User: What chemical problem does this site on RaiA, the bacterial ribosome-associated translation inhibitor, pose for an antibody?

Reply: The surface is mostly helical and rich in charge, with acidic and basic side chains close together, a few nonpolar ones among them, and a C-terminal tail nearby. A binder has to find partners for the polar groups it takes out of water while fitting the shape around them. The structures and outcomes here are all computed, with each substitution judged by how a predicted interface scores, and nothing is measured.

User: These are the sequences, numbered sequentially along each chain rather than by an antibody scheme.

Target: MMSIEVTVRHLDGAPGAKKYAEERAAKLMEMFPRVEHVHVILNVEKHRCIAEVVVQAKNHIHVEADETSDSLGNSMDVAFDRAEKQLRKLREKIQDHRVKPGEIEELKGL

Starting antibody Fv: VH: EVKLVESGGGLVQPGGSLKLSCAASGITFSDYSMSWVRQTPEKRLEWVAYIRGSGGTTYYPDTVKGRFTISRDNAKNSLYLQMSSLRSEDTAMYYCARGPAEGSSSRTPAVWGAGTTVTVSS VL: DIQMTQSPSSLSASLGGKVTITCKASQDVHKLVAWYQHKPGKGPRLLIQYADVLRPDIPSRFTGSGSGRDYSFSISNLEPEDIAIYYCLQRFYGATFGGGTQLEIK

Structure prediction before any mutation:
Amino acid sequence: MMSIEVTVRHLDGAPGAKKYAEERAAKLMEMFPRVEHVHVILNVEKHRCIAEVVVQAKNHIHVEADETSDSLGNSMDVAFDRAEKQLRKLREKIQDHRVKPGEIEELKGL
Amino acid sequence: EVKLVESGGGLVQPGGSLKLSCAASGITFSDYSMSWVRQTPEKRLEWVAYIRGSGGTTYYPDTVKGRFTISRDNAKNSLYLQMSSLRSEDTAMYYCARGPAEGSSSRTPAVWGAGTTVTVSS
Amino acid sequence: DIQMTQSPSSLSASLGGKVTITCKASQDVHKLVAWYQHKPGKGPRLLIQYADVLRPDIPSRFTGSGSGRDYSFSISNLEPEDIAIYYCLQRFYGATFGGGTQLEIK
């Protein structure tokens, strides 16, 4: 049972894609400790780059996000950002809407 | 598909004004913070304006504060930089950059335009 | 404000060789350092984020490392396409670019 799983289909021209997906998934799991499993599915066909992020967390919580674009890096970034947004909304419903100090500090300055 | 295109650069006299535009295509513009970054003739990169996805929070370094105004129109997928009281040291290539989504674990812009040139000269 | 002191300001190296560029922060930036490549007529290209995480389309001959205040960036097996200006960026508090390094290949 792996906490992070990456499935790659038709991957050409992005040899670091699996490692990048694993790093982003690890950052997501650090941010959301209730997450137990992240599955990243990447599909690259010519100029159509699809990234899907599937997250399973405690109490039967399930979050999915995907993005398609001409850039695999962008597709992965947007898919993760959307998954993280959904997880933040769910955390707010469960936990009195408290904002964690680190999130506020990250917006200071720039 | 994913693209940022700057426009509105040109030659302007000191004390003048200029408005830059950045057209975004390909993705959900309103979820992302946006920035203007300039490269000076000395090849230094300087962050000159920041705006949140919602448009509610802006930030400027002291070098441009009070003279530059960043704004966005999320319905038009467009970012703007209104520059006034221009000085010779504002001469630079100006880049539009898509920053992180709010609260994202990613903090660095990965999508940039090719820039538009501003020259402030008598 | 956090300063980023990038060294060297320029360097020249042979095809197939290796170069290393450093950035020193004026305070701990907690690995929130990125490296960019910039070529004339194009926008900056993000190569590395979080000090050592490559973007998915960037070849593994580009590497980054560091922690605290001290960060390094290396290019191995240099190719003609690597002629560019390279910049570090800290994003721990505000945003500060290093002064840039012009790479020439000879």

With that design as the current lead, what does light-chain Gln49 to Trp do?

Reply: It is predicted to impair binding. This framework glutamine lies against the target's Tyr20 and hydrogen bonds to it. Tryptophan keeps the contact and reaches target Arg24, but loses the bond. Contacts with the tail also rearrange, with heavy-chain Tyr59 trading target Gly109 and Leu110 for Lys108. The added surface apparently does not repay what is lost, so Gln49 stays.

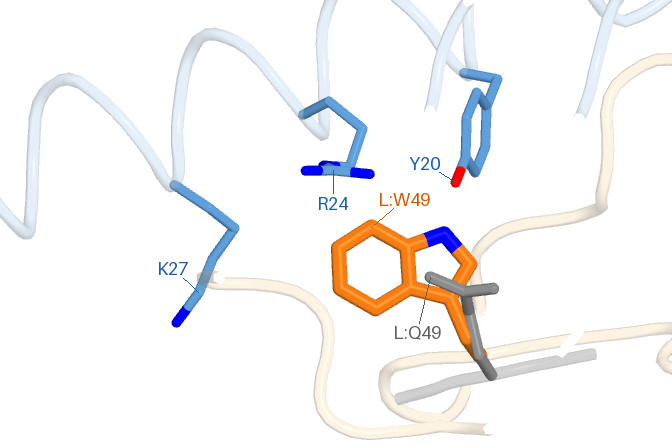
Light-chain Gln49 to Trp near target Tyr20, Arg24 and Lys27, with the old side chain gray, the new one orange and target residues blue. Each close-up shows one of several predicted models, with close polar atoms joined by dashes; the discussion ignores those that don't recur across predictions.

User: What about heavy-chain Gly103 to Asn, together with light-chain Tyr50 to Asn and Arg55 to Leu?

Reply: That candidate scores far below the current lead, and the prediction cannot place it reliably. In the lead, Gly103 bonds through its backbone to target Arg88, Tyr50 rests against target Lys27, and Arg55 pairs with target Asp77 while hydrogen bonding to Tyr20. Leucine can make neither of arginine's polar interactions, a plausible cost, though the substitutions cannot be judged separately.

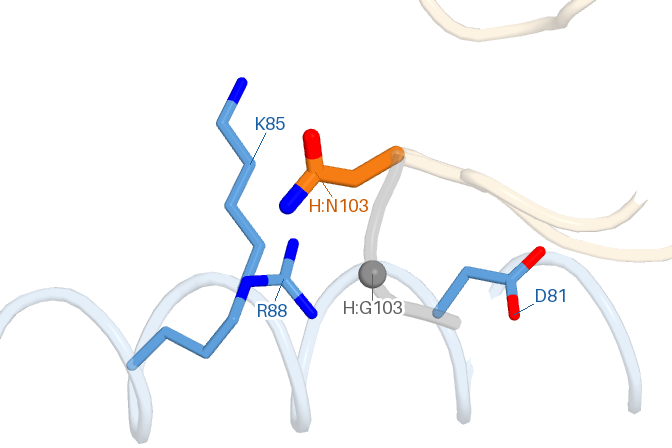
Heavy-chain Gly103 to Asn, laid onto the earlier pose, with target Asp81, Lys85 and Arg88.

User: How does the combination of heavy-chain Tyr50 to Asn, Gly103 to Lys and Ser104 to Thr fare?

Reply: It is a better predicted binder and becomes the current lead, with all three carried forward. In CDR-H2, Asn50 keeps tyrosine's contact with target Leu110 and adds a hydrogen bond to the Gly109 backbone. In CDR-H3, Lys103 retains the backbone bond to target Arg88. Thr104 gives up serine's hydrogen bond to target Asp81 and instead nestles against Asp81, Glu84 and Lys85, perhaps helped by its extra methyl group. Light-chain Ala95 loses its close contact with target Leu110. The gain belongs to the set as a whole.

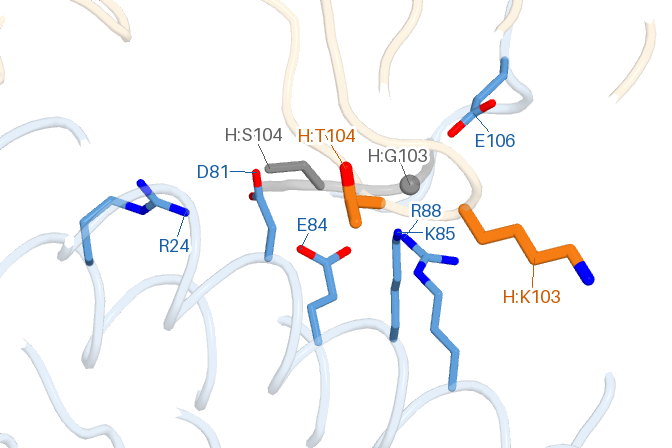
Heavy-chain Ser104 to Thr and Gly103 to Lys, with target Arg24, Asp81, Glu84, Lys85, Arg88 and Glu106.

User: Suppose heavy-chain Arg52 goes to Lys, light-chain Leu32 to Phe and light-chain Leu54 to Phe?

Reply: Expect a much weaker binder, with no dependable predicted arrangement. In the lead, Arg52 forms a salt bridge with target Glu106, while Leu32 and Leu54 only graze target Ile104 and Tyr20, respectively. Lysine keeps the charge but changes its reach and geometry, and the phenylalanines need more room. Any of these could contribute.

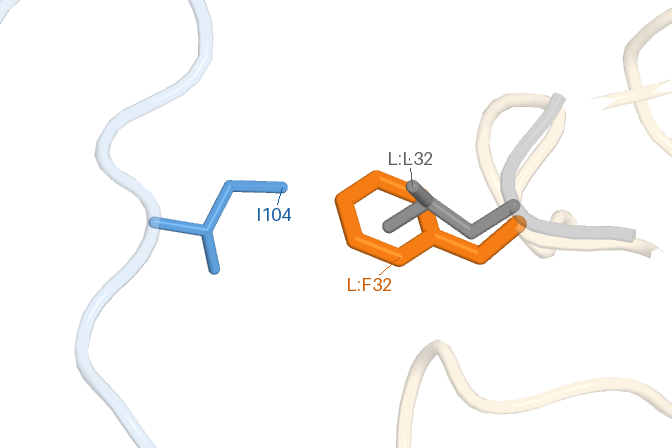
Light-chain Leu32 to Phe, overlaid on the earlier pose, beside target Ile104.

User: And heavy-chain Tyr32 to His and Glu102 to Trp, with light-chain Arg55 to His?

Reply: Predicted binding is severely impaired. The antibody adopts a different pose, in which none of the new residues holds a consistent contact with the target. Gone are Tyr32's hydrogen bond to target Asp81, Glu102's marginal contact with target Lys85, and Arg55's links to target Tyr20 and Asp77. Histidine is shorter than either residue it replaces and usually neutral, so it may be a poor substitute at these aspartates.

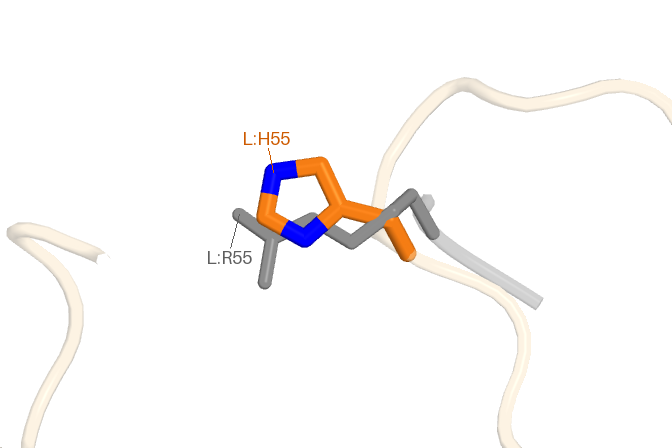
Light-chain Arg55 to His, with the old binder laid onto the new pose and no target residue near enough to draw.

User: What happens with heavy-chain Thr57 to Tyr alone?

Reply: The candidate is a far poorer predicted binder. This CDR-H2 threonine has no persistent target contact, yet with tyrosine the complex no longer settles into a credible pose. The contacts do not explain the result.

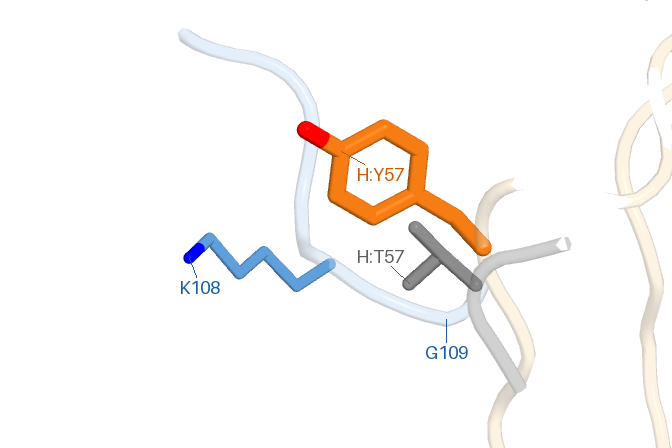
Heavy-chain Thr57 to Tyr, placed on the earlier pose, with target Lys108 and Gly109.

User: How about heavy-chain Glu102 to Gly?

Reply: This scores well below the current lead, and its placement is uncertain. Glu102 only brushes target Lys85, so little direct contact is at stake. Glycine removes a charge and frees the backbone, and tryptophan here was also part of a losing candidate. Glutamate may help maintain the shape or charge balance of CDR-H3, but that is an inference.

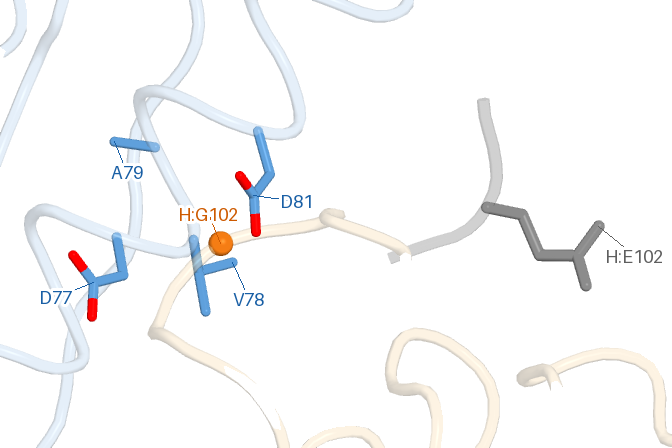
Heavy-chain Glu102 to Gly, superposed on the earlier pose, with target Asp77, Val78, Ala79 and Asp81.

User: What comes of heavy-chain Tyr32 to Phe, Tyr59 to Leu and Thr104 to Gly?

Reply: A much weaker binder is expected, and no trustworthy pose emerges. Phenylalanine lacks the hydroxyl that Tyr32 offers target Asp81. Leucine replaces the ring lying against target Gly109 and Leu110, and glycine removes the side chain fitted against target Asp81, Glu84 and Lys85. Each takes something away, so the blame cannot be assigned.

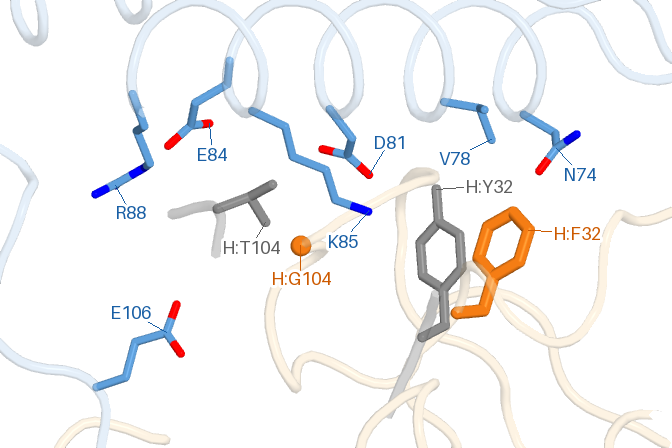
Heavy-chain Thr104 to Gly and Tyr32 to Phe on the earlier pose, with target Asn74, Val78, Asp81, Glu84, Lys85, Arg88 and Glu106.

User: What is the effect of heavy-chain Ala101 to Asn?

Reply: It is predicted to impair binding sharply. The small CDR-H3 alanine sits directly against target Asp81, and with asparagine the model finds no convincing fit. An amide could in principle bond to aspartate, but there may be too little room for it.

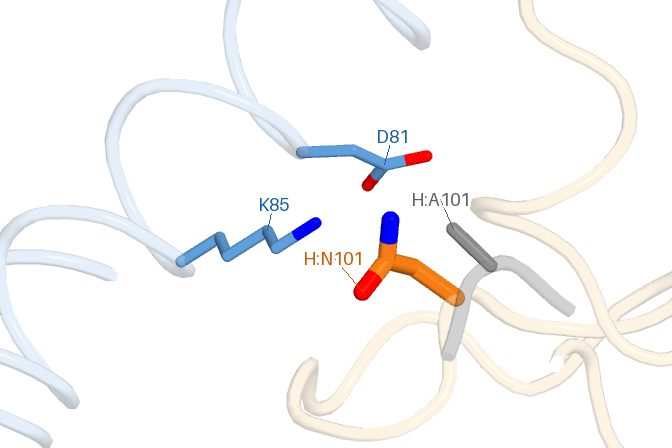
Heavy-chain Ala101 to Asn, with target Asp81 and Lys85.

User: Where does heavy-chain Tyr59 to Thr, with light-chain Tyr50 to Arg and Tyr93 to Phe, stand?

Reply: It scores far below the current lead, leaving the pose unresolved. In the lead, Tyr59 covers target Gly109 and Leu110, Tyr50 meets target Lys27, and Tyr93 touches target Leu107. Threonine offers less surface, arginine could be repelled by the lysine, and phenylalanine drops a hydroxyl. None of these explanations is tested on its own.

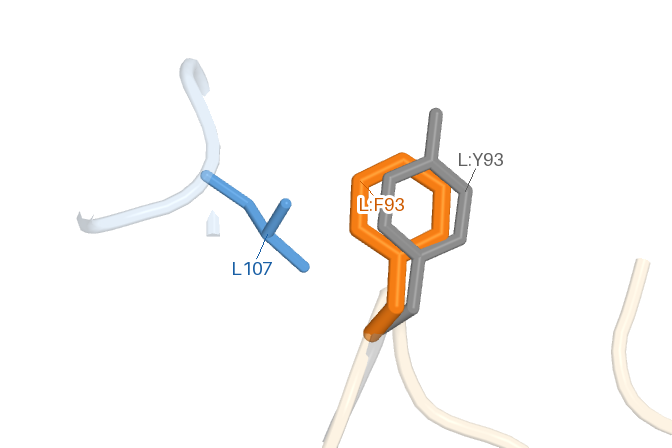
Light-chain Tyr93 to Phe, laid onto the earlier pose, next to target Leu107.

User: And light-chain Leu32 to Phe by itself?

Reply: That makes a far poorer predicted binder, again without a reliable pose. This CDR-L1 leucine only skims target Ile104, so the ring may crowd the tail or neighboring antibody loops. The substitution is damaging enough alone to account for the earlier loss that included it, though that does not clear its companions.

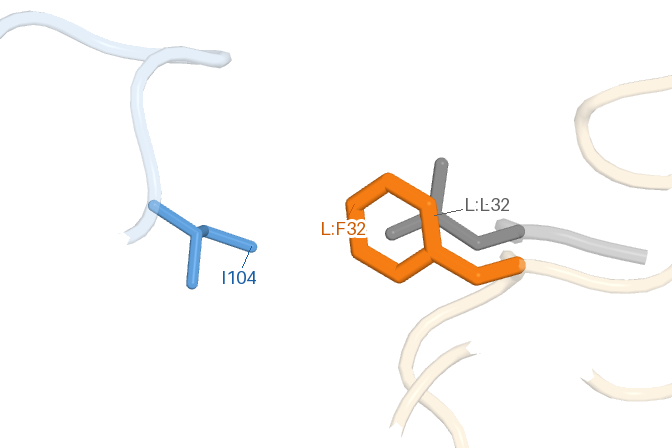
Light-chain Leu32 to Phe as a single substitution on the earlier pose, with target Ile104.

User: What does heavy-chain Arg107 to Gln do?

Reply: It is predicted to improve binding, and Gln107 joins the current lead. The CDR-H3 arginine hydrogen bonds to the backbone of target Ile104, whereas glutamine makes no lasting target contact. Light-chain Arg91 also loses its contact with target Leu110. These losses do not explain a gain. One possibility is that a shorter, neutral side chain is easier to accommodate near a target bearing many basic residues.

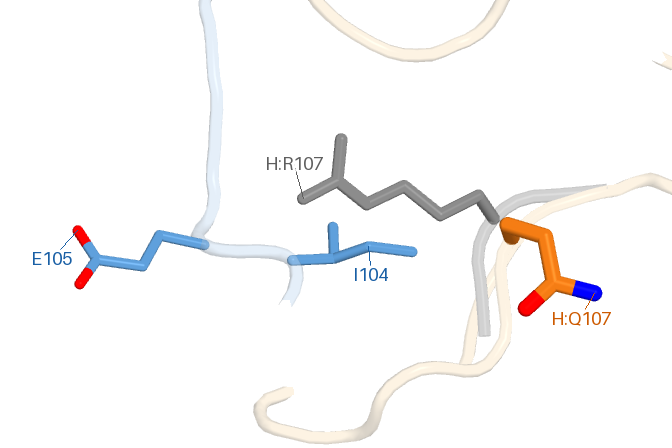
Heavy-chain Arg107 to Gln, with target Ile104 and Glu105.

User: How does light-chain Ala95 to Val compare?

Reply: The candidate is expected to be a much weaker binder. In CDR-L3, valine turns alanine's faint touch on target Leu110 into a real contact, and heavy-chain Trp47 gains one with target Gly109. However, heavy-chain Thr104 comes away from target Asp81 and Lys85. A closer fit at the tail seems to come at the expense of the fit on the helix.

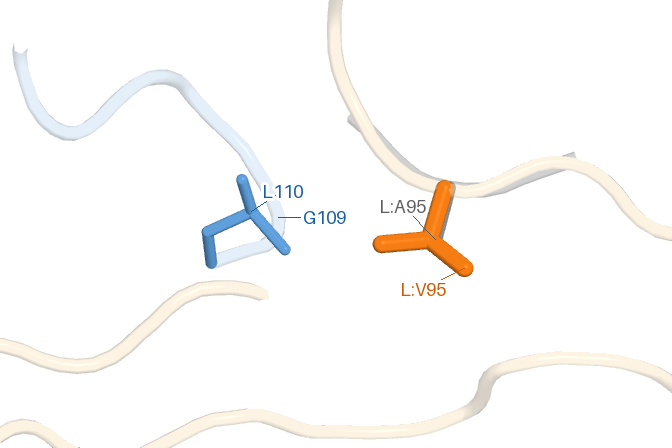
Light-chain Ala95 to Val, with target Gly109 and Leu110.

User: What about heavy-chain Tyr32 to Lys?

Reply: It scores far below the current lead. Lysine might seem a natural partner for target Asp81, but it loses the CDR-H1 tyrosine's hydrogen bond and finds no stable contact in return. The pose moves, separating heavy-chain Glu1 and Val2 from target Asp70, and heavy-chain Tyr59 from target Leu110. Opposite charge alone apparently cannot replace a well-placed hydroxyl.

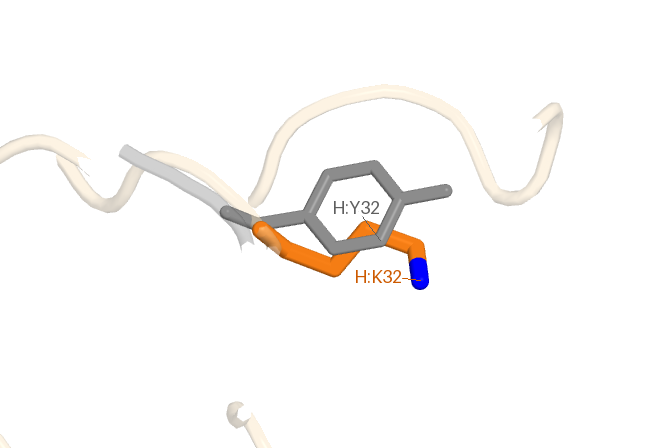
Heavy-chain Tyr32 to Lys, with the old binder overlaid on the new pose and no target residue within drawing range.

User: What follows from light-chain Pro56 to Thr?

Reply: Predicted binding is greatly impaired, and the antibody cannot be placed with confidence. The CDR-L2 proline lies against target Tyr20 and Met76, a nonpolar patch on this charged surface. Threonine is more polar and less rigid, so it may both fit that patch less well and loosen the loop carrying light-chain Arg55.

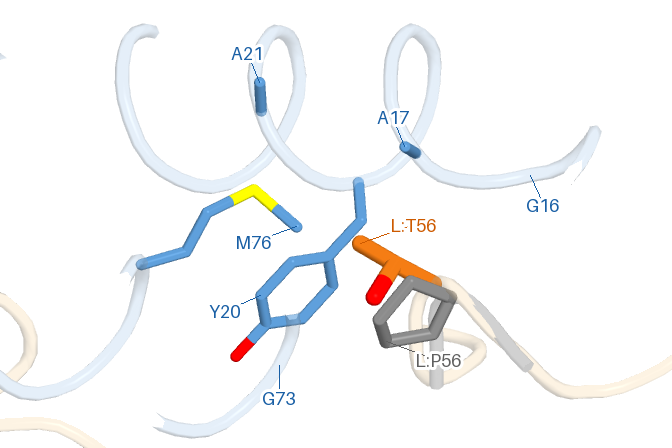
Light-chain Pro56 to Thr on the earlier pose, with target Gly16, Ala17, Tyr20, Ala21, Gly73 and Met76.

User: And heavy-chain Tyr32 to Ile?

Reply: This is a much poorer predicted binder. Isoleucine cannot hydrogen bond to target Asp81 and only glances off target Val78. As the pose shifts, heavy-chain Arg98 loses its bond to target Asn74, heavy-chain Thr104 leaves Asp81, and heavy-chain Tyr59 leaves target Leu110. Together with the histidine, phenylalanine and lysine candidates, this suggests that the position needs a hydroxyl held at tyrosine's reach.

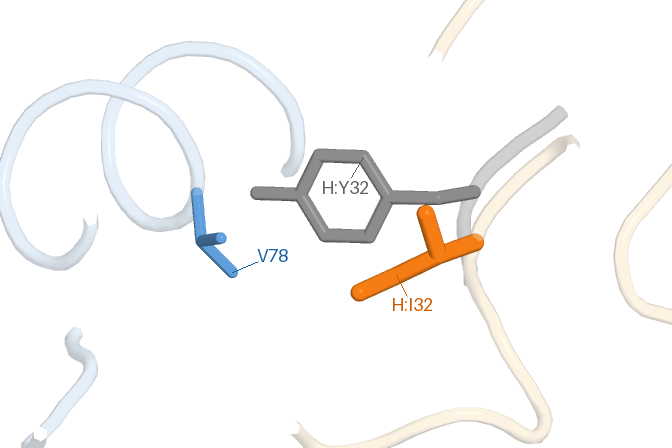
Heavy-chain Tyr32 to Ile, with the old binder laid onto the new pose, near target Val78.

User: What does heavy-chain Ala101 to Val give?

Reply: It is expected to be a weaker binder, though the drop is smaller than with asparagine. Valine still touches target Asp81, and light-chain Arg91 gains target Leu107, but heavy-chain Thr104 loses Asp81 and heavy-chain Tyr59 loses target Leu110. Both replacements are larger than alanine, which points to tight space here. Ala101 stays.

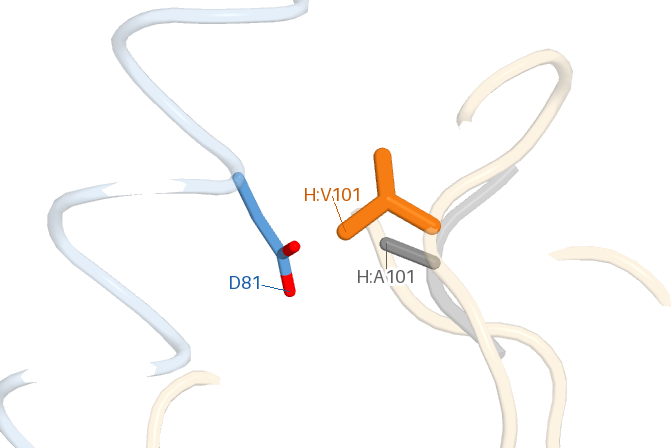
Heavy-chain Ala101 to Val, against target Asp81.

User: Which design comes out best overall?

Reply: It carries heavy-chain Tyr50 to Asn, Gly103 to Lys, Ser104 to Thr and Arg107 to Gln, with the light chain unchanged. It is a better predicted binder than the start and its modelled interface is confident, although real binding remains unknown.

Its sequence: VH: EVKLVESGGGLVQPGGSLKLSCAASGITFSDYSMSWVRQTPEKRLEWVANIRGSGGTTYYPDTVKGRFTISRDNAKNSLYLQMSSLRSEDTAMYYCARGPAEKTSSQTPAVWGAGTTVTVSS VL: DIQMTQSPSSLSASLGGKVTITCKASQDVHKLVAWYQHKPGKGPRLLIQYADVLRPDIPSRFTGSGSGRDYSFSISNLEPEDIAIYYCLQRFYGATFGGGTQLEIK

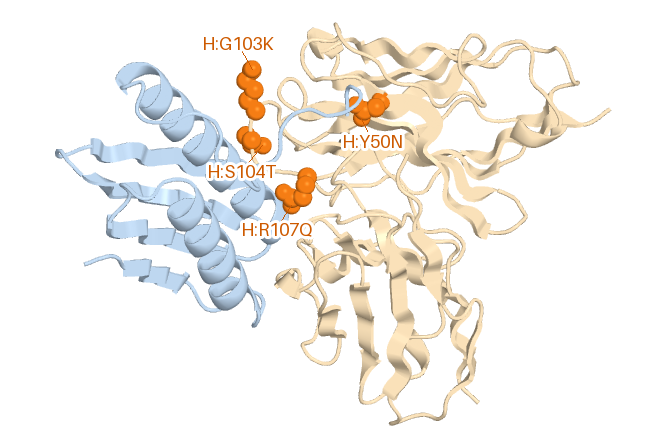
The whole final complex, with the target pale blue, the binder pale orange and the side chains that differ from the start as orange spheres.

User: So what does this target want from a binder?

Reply: The predictions favor a close fit around target Asp81, with heavy-chain Tyr32 supplying a hydroxyl and a small alanine at heavy-chain 101. Heavy-chain Thr104, Lys103 and Asn50 are favored as a set, the first lying against the helix and the second bonding to target Arg88 through its backbone. Heavy-chain Asp31, Arg98 and Ser105 provide modelled polar links to target Lys85, Asn74 and Glu84, respectively, though none is varied here.

Around target Tyr20, they favor a hydrogen-bonding glutamine at light-chain 49 and a rigid, nonpolar proline at 56. Light-chain Arg55 also supplies a positive partner for target Asp77, although it is only replaced in combinations. Near the tail, neutral glutamine is preferred to arginine at heavy-chain 107.

They disfavor extra bulk at heavy-chain 57 and 101 or light-chain 32, 49 and 95, glycine in place of heavy-chain Glu102, and added tail contact that loosens the fit on the helix.